The site on this HicB family antitoxin, part of a type II toxin-antitoxin system from Hyphomicrobiales, poses a mixed chemical problem. Its strands expose aromatic rings, which suit nonpolar partners, alongside charged side chains and backbone groups that need hydrogen bonds if they are buried. The binder is a nanobody of 123 residues. All structures and binding changes described here are computed, and none has been confirmed by measurement.

Target sequence: MSRIEWRQDHVAGVPLNRHVGFVGCIEVGSVAYDGSNRFWIWSTPLQEDAWGYGPTEQAARAALEFWLASWLENFRPFFQADGTPPA

Starting nanobody: QVQLVESGGGLVQAGGSLRLSCAASGSIFSNNAMGWYRQAPGKERELVAAINIRGYPSYADSVKGRFTISRDNAKNTVYLQMNSLKPEDTAVYYCNFLEKITTGGETTYYLYWGKGTPVTVSS

Predicted starting complex, target first:
């Protein structure tokens, strides 16, 4: 199960073909369909060069999840040996 | 401007392999991704595989396990290794190059296309 909570984006009440992923209250990324070129773009506000495209929404979501897991490993040294946060 | 030069297409028997290459040149922004589409006669163009600047690939279900995309960032070149080819893989294969450009807080994606390289898989 993904730890990312996905929510469909809207403009003026109209649903977009765009889904925004959250961990708690923090936006961690999004996936959006480009209908002209028929692909899905994933991206994240956490790192400008962390983005890509894929043939399906599921592939784009998986790419974001994999990127986020990798990005979070950079913070491993700030956690205690048992995986708990600092005091 | 970006120019894309494809190579490696041709005629191959079913079960065979081909390796496509596509080199990008010109005014290249570092924040890019590359990929391959294909178009069979009478069909719409479909994304086959894509790879971002950090090397993470994505594949269409129809080619998973048979095709491998890779890139050499120093050469701005993307490769598509096509194994276990089937007659239904017959198409013109197009390299694409996607740049993400952010100016003044606005993000724009610019897409460039190669001329295409034909692949024919005979039974």
């Amino acid at each position: 199960m993904s730890r990312i909570e996905w929510r469909q984006d809207h403009v003026a009440g109209v649903p977009l073909n765009r889904h925004v992923g959250f961990v708690g209250c923090i936006e961690v990324g999004s996936v959006a369909y480009d209908g002209s070129n028929r692909f899905w773009i994933w991206s994240t506000p956490l790192q400008e060069d962390a983005w890509g495209y894929g043939p399906t929404e599921q592939a784009a979501r998986a790419a974001l999840e994999f990127w986020l897991a990798s990005w979070l490993e950079n913070f491993r040294p700030f956690f205690q040996a048992d995986g708990t946060p600092p005091a | 401007q970006v120019q894309l030069v494809e190579s490696g297409g041709g005629l191959v028997q079913a079960g065979g392999s081909l390796r496509l290459s596509c080199a990008a040149s010109g005014s290249i922004f570092s924040n890019n991704a590359m990929g391959w589409y294909r178009q069979a006669p009478g069909k719409e163009r479909e994304l086959v595989a894509a790879i971002n600047i950090r090397g993470y690939p994505s594949y269409a279900d129809s080619v998973k396990g048979r095709f491998t995309i890779s890139r050499d960032n120093a050469k701005n070149t993307v490769y598509l290794q096509m194994n276990s080819l089937k007659p239904e893989d017959t198409a013109v294969y197009y390299c694409n190059f996607l740049e993400k450009i952010t100016t003044g807080g606005e993000t724009t994606y610019y897409l460039y296309w190669g001329k295409g390289t034909p692949v024919t898989v005979s039974s």

Numbering runs sequentially along each chain and follows no antibody scheme. In the starting model, all three CDRs converge on the target's strand residues W51 and Y53, while the nanobody framework reaches target N37, R38, F39 and P55. Each candidate is made from the working design, the best one so far, and compared with it.

The first candidate combines N31G and N32H in CDR1. Binder N31 rests against target D49 and W51 and hydrogen-bonds to W51, whereas N32 only grazes that tryptophan. Introducing the pair lowers predicted affinity. The model yields no reliable pose, so new contacts are unknown. Glycine cannot supply a side-chain hydrogen bond, a plausible cost, though the histidine may also contribute.

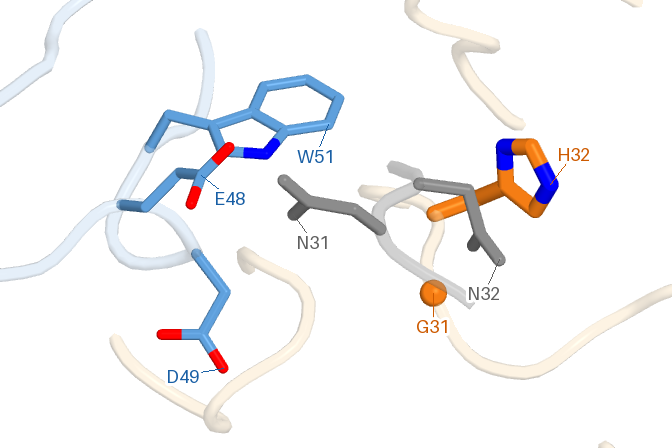
N31G and N32H near target E48, D49 and W51, with old side chains in gray, new ones in orange and target residues in blue. Only one of the repeated predictions is pictured each time, with dashes for its possible hydrogen bonds; the discussion ignores those that don't recur across predictions.

A50Q changes a CDR2 alanine that lies against target Y53. In this binder, the mutation reduces modelled binding. Its placement on the target is uncertain, but a long polar side chain probably suits the ring less well than a compact methyl group.

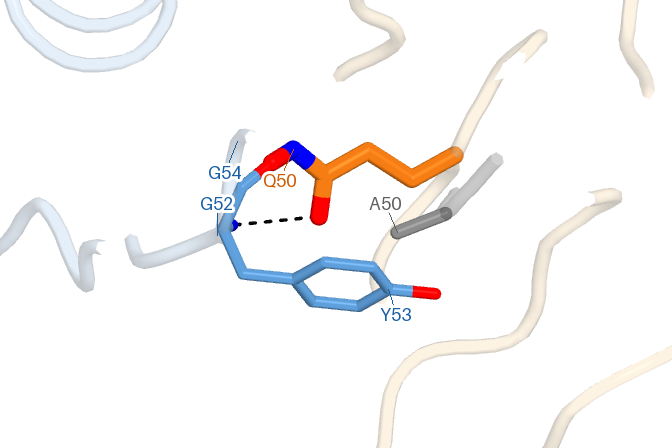
A50Q beside target G52, Y53 and G54.

A33I and L98V alter two residues on the aromatic patch. Binder A33 touches target W51 and Y53, and L98 in CDR3 spans both rings plus F39. The variant is predicted to engage the target less strongly than the working design. No dependable pose emerges. Isoleucine may crowd the rings or valine may fall short of them, and the two effects cannot be separated.

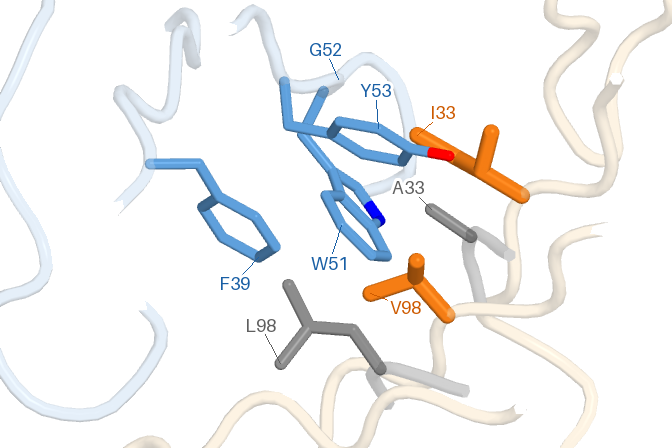
L98V and A33I with target F39, W51, G52 and Y53.

N96W and K100Y put aromatics into CDR3. Binder N96 both contacts and hydrogen-bonds to target Y53, while K100 lies along W51 and bonds to the backbone of E48. Under these mutations, computed affinity drops sharply. The complex cannot be modelled with confidence. Two bulky rings may disrupt the existing fit and its hydrogen bonds.

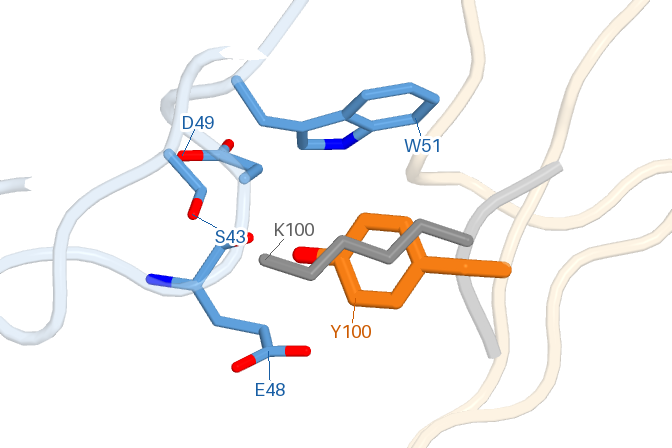
K100Y, laid onto the earlier design's pose, near target S43, E48, D49 and W51.

A50S and L98A change the binder alanine on target Y53 and the leucine across F39, W51 and Y53. On assessment, this candidate is predicted to underperform the working design. Its binding geometry is unresolved. Trimming the leucine would remove much nonpolar surface, and serine brings a hydroxyl where a methyl suffices, so either could be responsible.

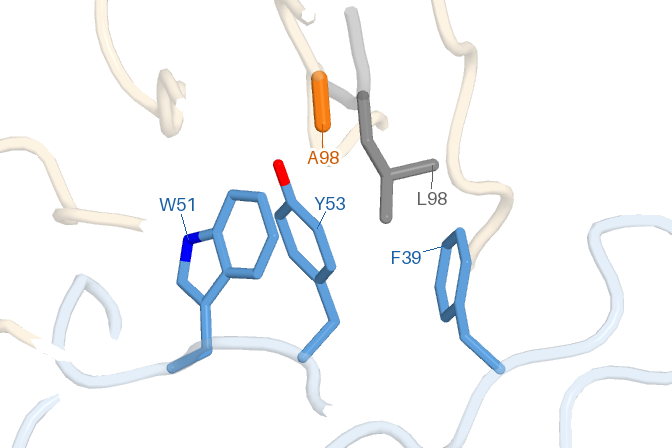
L98A facing target F39, W51 and Y53.

N32D adds a negative charge to a binder position that only skims target W51. Introducing it leaves predicted affinity essentially unchanged. The aspartate makes the same marginal contact, which suggests that a similarly shaped side chain is tolerated at this edge. The working design keeps N32.

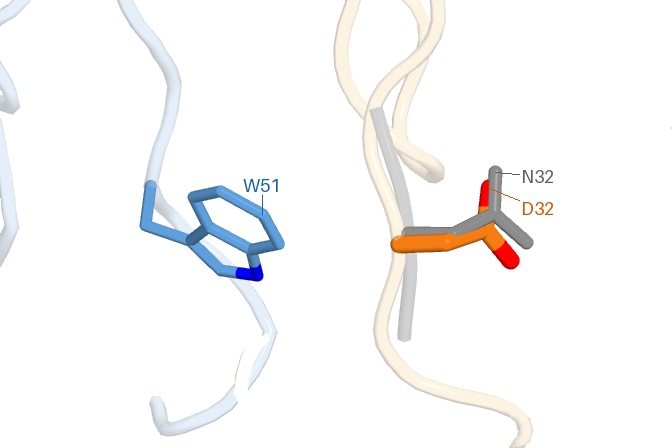
N32D next to target W51.

N32M and N52I replace two binder asparagines, the peripheral N32 near target W51 and N52 in CDR2, which hydrogen-bonds to that tryptophan's backbone. Together they reduce modelled binding. No trustworthy pose results. Isoleucine cannot make the side-chain bond and may leave a backbone group unpaired, although methionine's share is unknown.

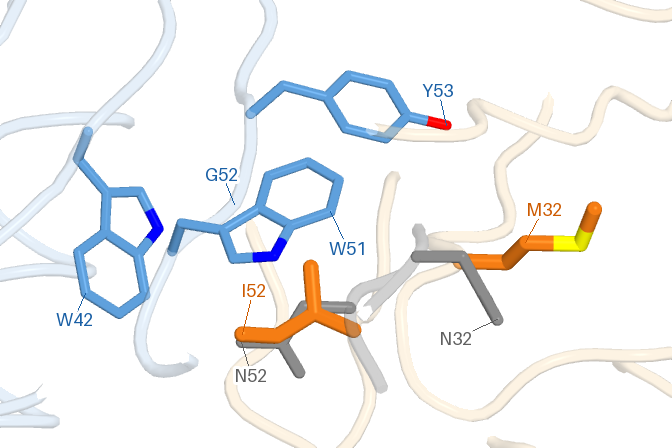
N52I and N32M with target W42, W51, G52 and Y53.

N31Q lengthens the amide that contacts target D49 and bonds to W51. It comes with S58D, at a CDR2 serine lightly touching target Y53, G54, P55 and A59. This variant is expected to engage the target less strongly than the working design. Its contacts cannot be assigned. Glutamine may overshoot the hydrogen bond, or aspartate may be costly to bury against an uncharged surface.

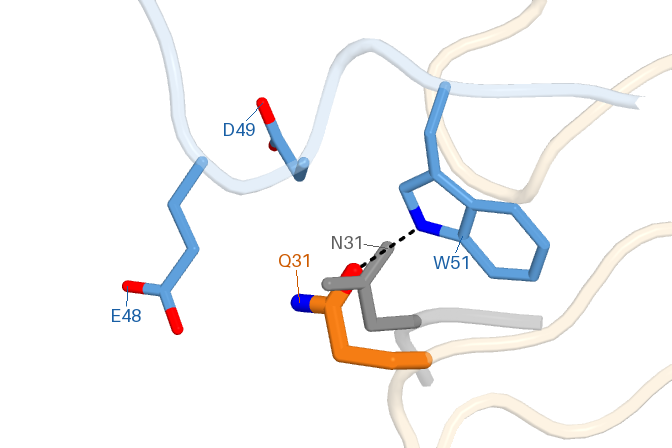
N31Q near target E48, D49 and W51.

I53V shortens a CDR2 residue at the fringe of target D49, and N96P replaces a hydrogen-bonding partner of target Y53. Under this pair, predicted affinity falls steeply. The model settles on no credible pose. Proline is the likelier culprit, since it removes the amide and can distort the start of CDR3, but it is not tested alone.

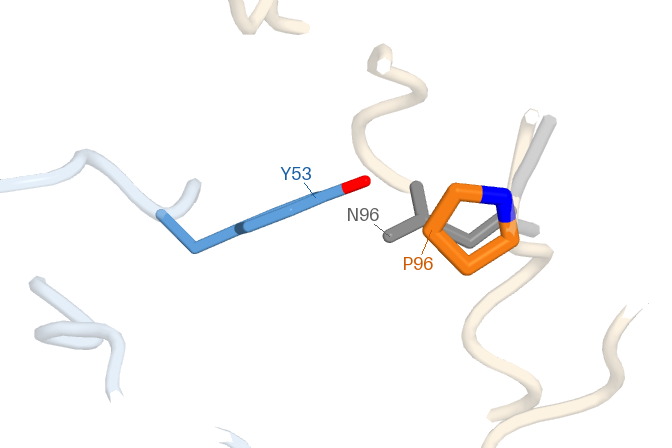
N96P, laid onto the earlier design's pose, beside target Y53.

L111V shortens a CDR3 leucine that rests on target N37. Assessed alone, it gives a binder predicted to outperform the working design by a wide margin. V111 keeps the N37 contact and also reaches target F39. The compact, branched side chain may let this end of CDR3 sit closer to the target. This candidate becomes the working design.

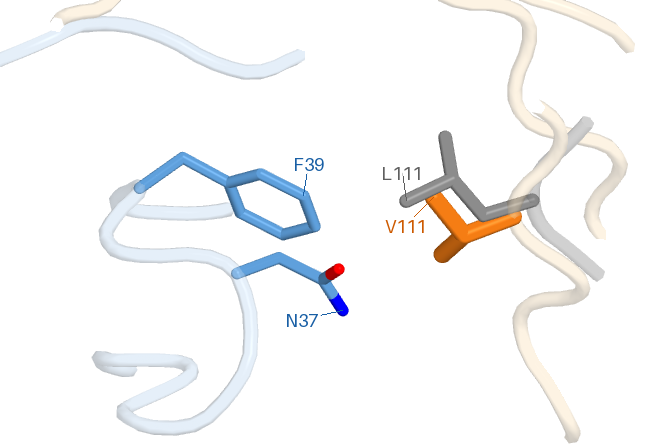
L111V with target N37 and F39.

I53R and Y109L change the binder isoleucine at the edge of target D49 and a CDR3 tyrosine lying on target I41 and W51. Introducing both increases predicted affinity. R53 makes no lasting target contact, while L109 keeps W51 and exchanges I41 for F39. Elsewhere, binder K100 loses its backbone hydrogen bond and salt bridge to target E48, and V111 loses F39. Leucine may nest better between the rings, but the contacts do not clearly explain the gain or assign it to one mutation. Both are carried forward.

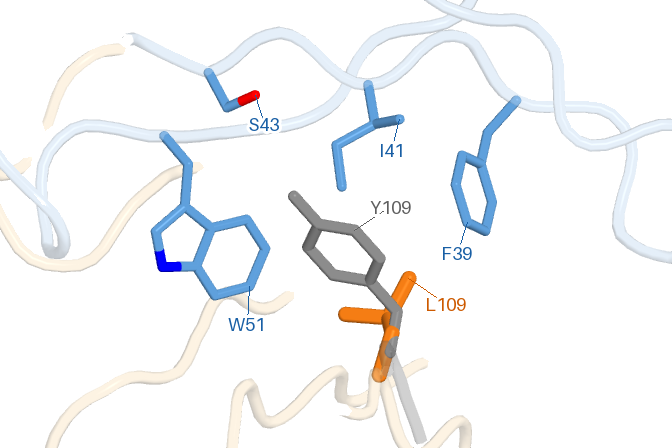
Y109L among target F39, I41, S43 and W51.

A50Y and Y59M alter the binder alanine against target Y53 and a CDR2 tyrosine that brushes target P55. In this binder, they greatly reduce modelled binding. No convincing pose is found. Tyrosine is probably too large for the alanine's space. With glutamine and serine also appearing in weaker candidates, the position seems to prefer a small nonpolar group, though only glutamine is tested alone.

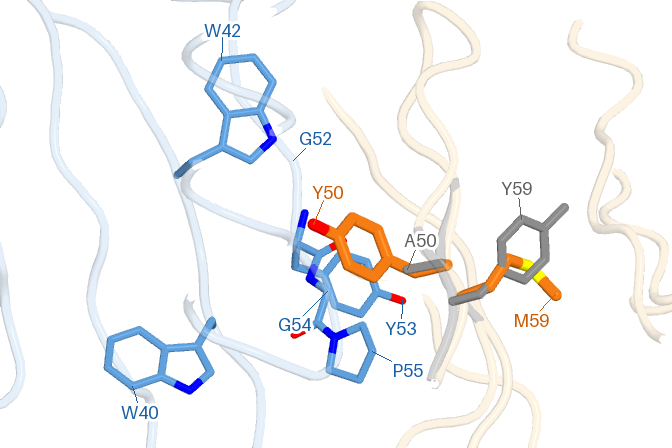
A50Y and Y59M, laid onto the earlier design's pose, with target W40, W42, G52, Y53, G54 and P55.

R54S and S58T both lie in CDR2. Binder R54, salt-bridged to target D49 at the start, now only grazes Q47 and D49, and S58 skims target Y53, G54, P55 and A59. The variant is predicted to engage the target more strongly than the working design. S54 has no persistent contact, but T58 hydrogen-bonds to the backbone of target Y53 and presses against G54 and A59. Its added methyl plausibly fills a gap and orients the hydroxyl, although removing the arginine may also help. Both mutations join the working design.

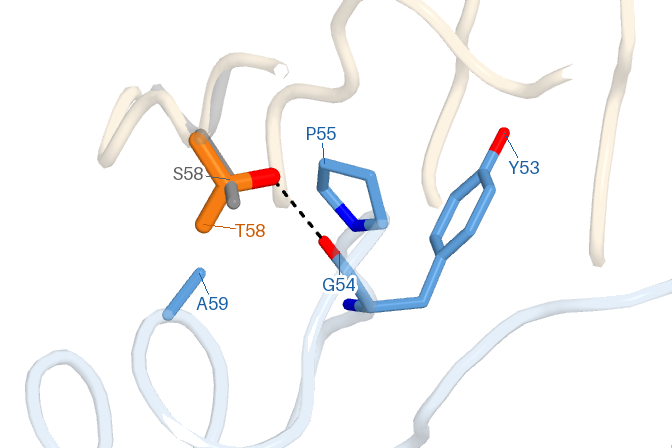
S58T with target Y53, G54, P55 and A59.

T58F replaces that threonine, with its bond to target Y53 and contacts with G54 and A59, while L98M replaces the binder leucine on target F39, W51 and Y53. Under these mutations, computed affinity goes down markedly. The pose is uncertain. Phenylalanine lacks the hydroxyl and needs much more room, and flexible methionine may fit the rings less snugly than leucine.

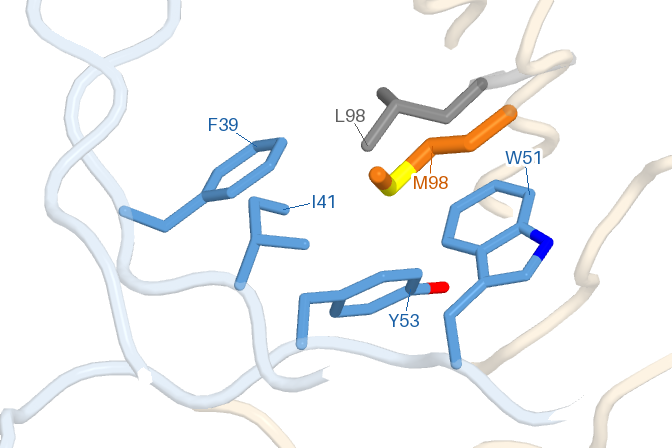
L98M facing target F39, I41, W51 and Y53.

R53I and V111L restore two starting residues. Binder R53 has no stable target contact, and V111 sits on target N37. On assessment, the candidate is predicted to underperform the working design. I53 again grazes target D49 and L111 still touches N37, but binder N96 no longer packs against target Y53. Leucine may shift CDR3, consistent with the earlier preference for valine, though the change at binder position 53 could contribute.

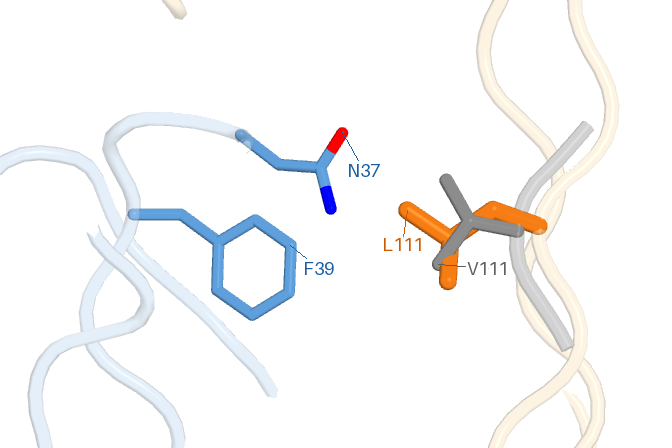
V111L beside target N37 and F39.

Y56L and Y59K replace two CDR2 tyrosines. Binder Y56 lies against A63 and F66 on the target's helix, and Y59 just reaches target P55. Introducing the pair decreases predicted affinity. L56 keeps both contacts and adds target W67, while K59 brushes P55 and A59. The contacts do not explain the decline, and neither mutation is kept.

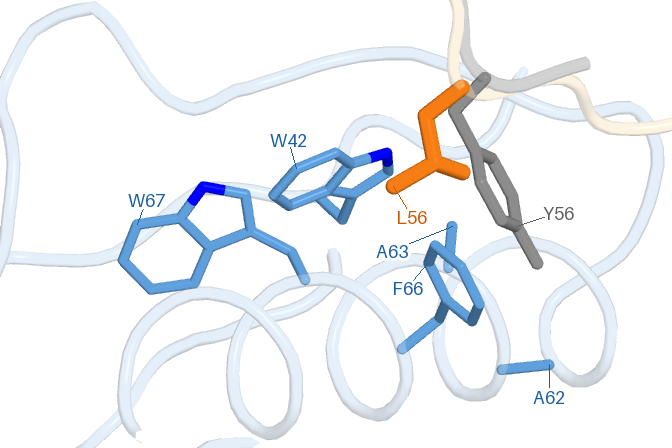
Y56L with target W42, A62, A63, F66 and W67.

The best design overall carries I53R, R54S, S58T, Y109L and L111V. It is predicted to bind far better than the starting nanobody, with a confidently modelled interface.

Final sequence: QVQLVESGGGLVQAGGSLRLSCAASGSIFSNNAMGWYRQAPGKERELVAAINRSGYPTYADSVKGRFTISRDNAKNTVYLQMNSLKPEDTAVYYCNFLEKITTGGETTLYVYWGKGTPVTVSS

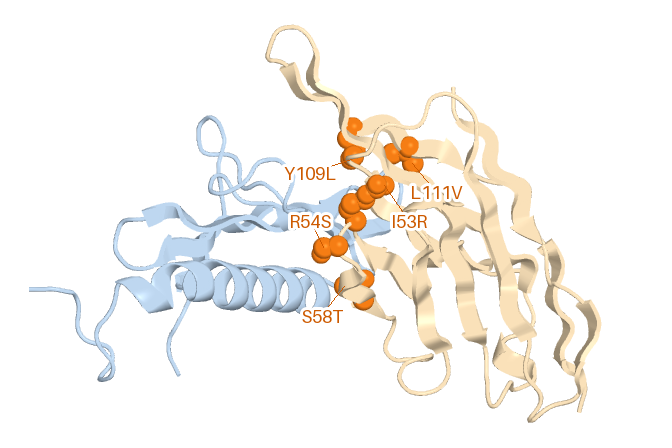
The final complex, with the target in pale blue, the binder in pale orange and side chains that differ from the start as orange spheres.

For this target, the predictions favor closely fitted aliphatic side chains over its F39, W51 and Y53 rings: alanine at binder positions 33 and 50, and leucine at 47, 98 and probably 109. They also favor keeping binder N31, N52 and N96, which hydrogen-bond to target W51 and Y53. At the margins, binder position 111 prefers valine beside target N37, position 58 suits a threonine that can bond to the target backbone, and Y56 covers the helix. The framework adds a hydrogen bond from Y37 to target N37 and a salt bridge from E44 to target R38, both untested by mutation.

Salt bridges to target E48 and D49 appear dispensable. The predictions argue against aromatics at binder positions 50, 58 and 96, proline at 96, replacing L98, and giving up the hydrogen-bonding asparagines. Most of these cautions come from paired mutations, so they are less certain than the single-mutation preferences for A50 and V111.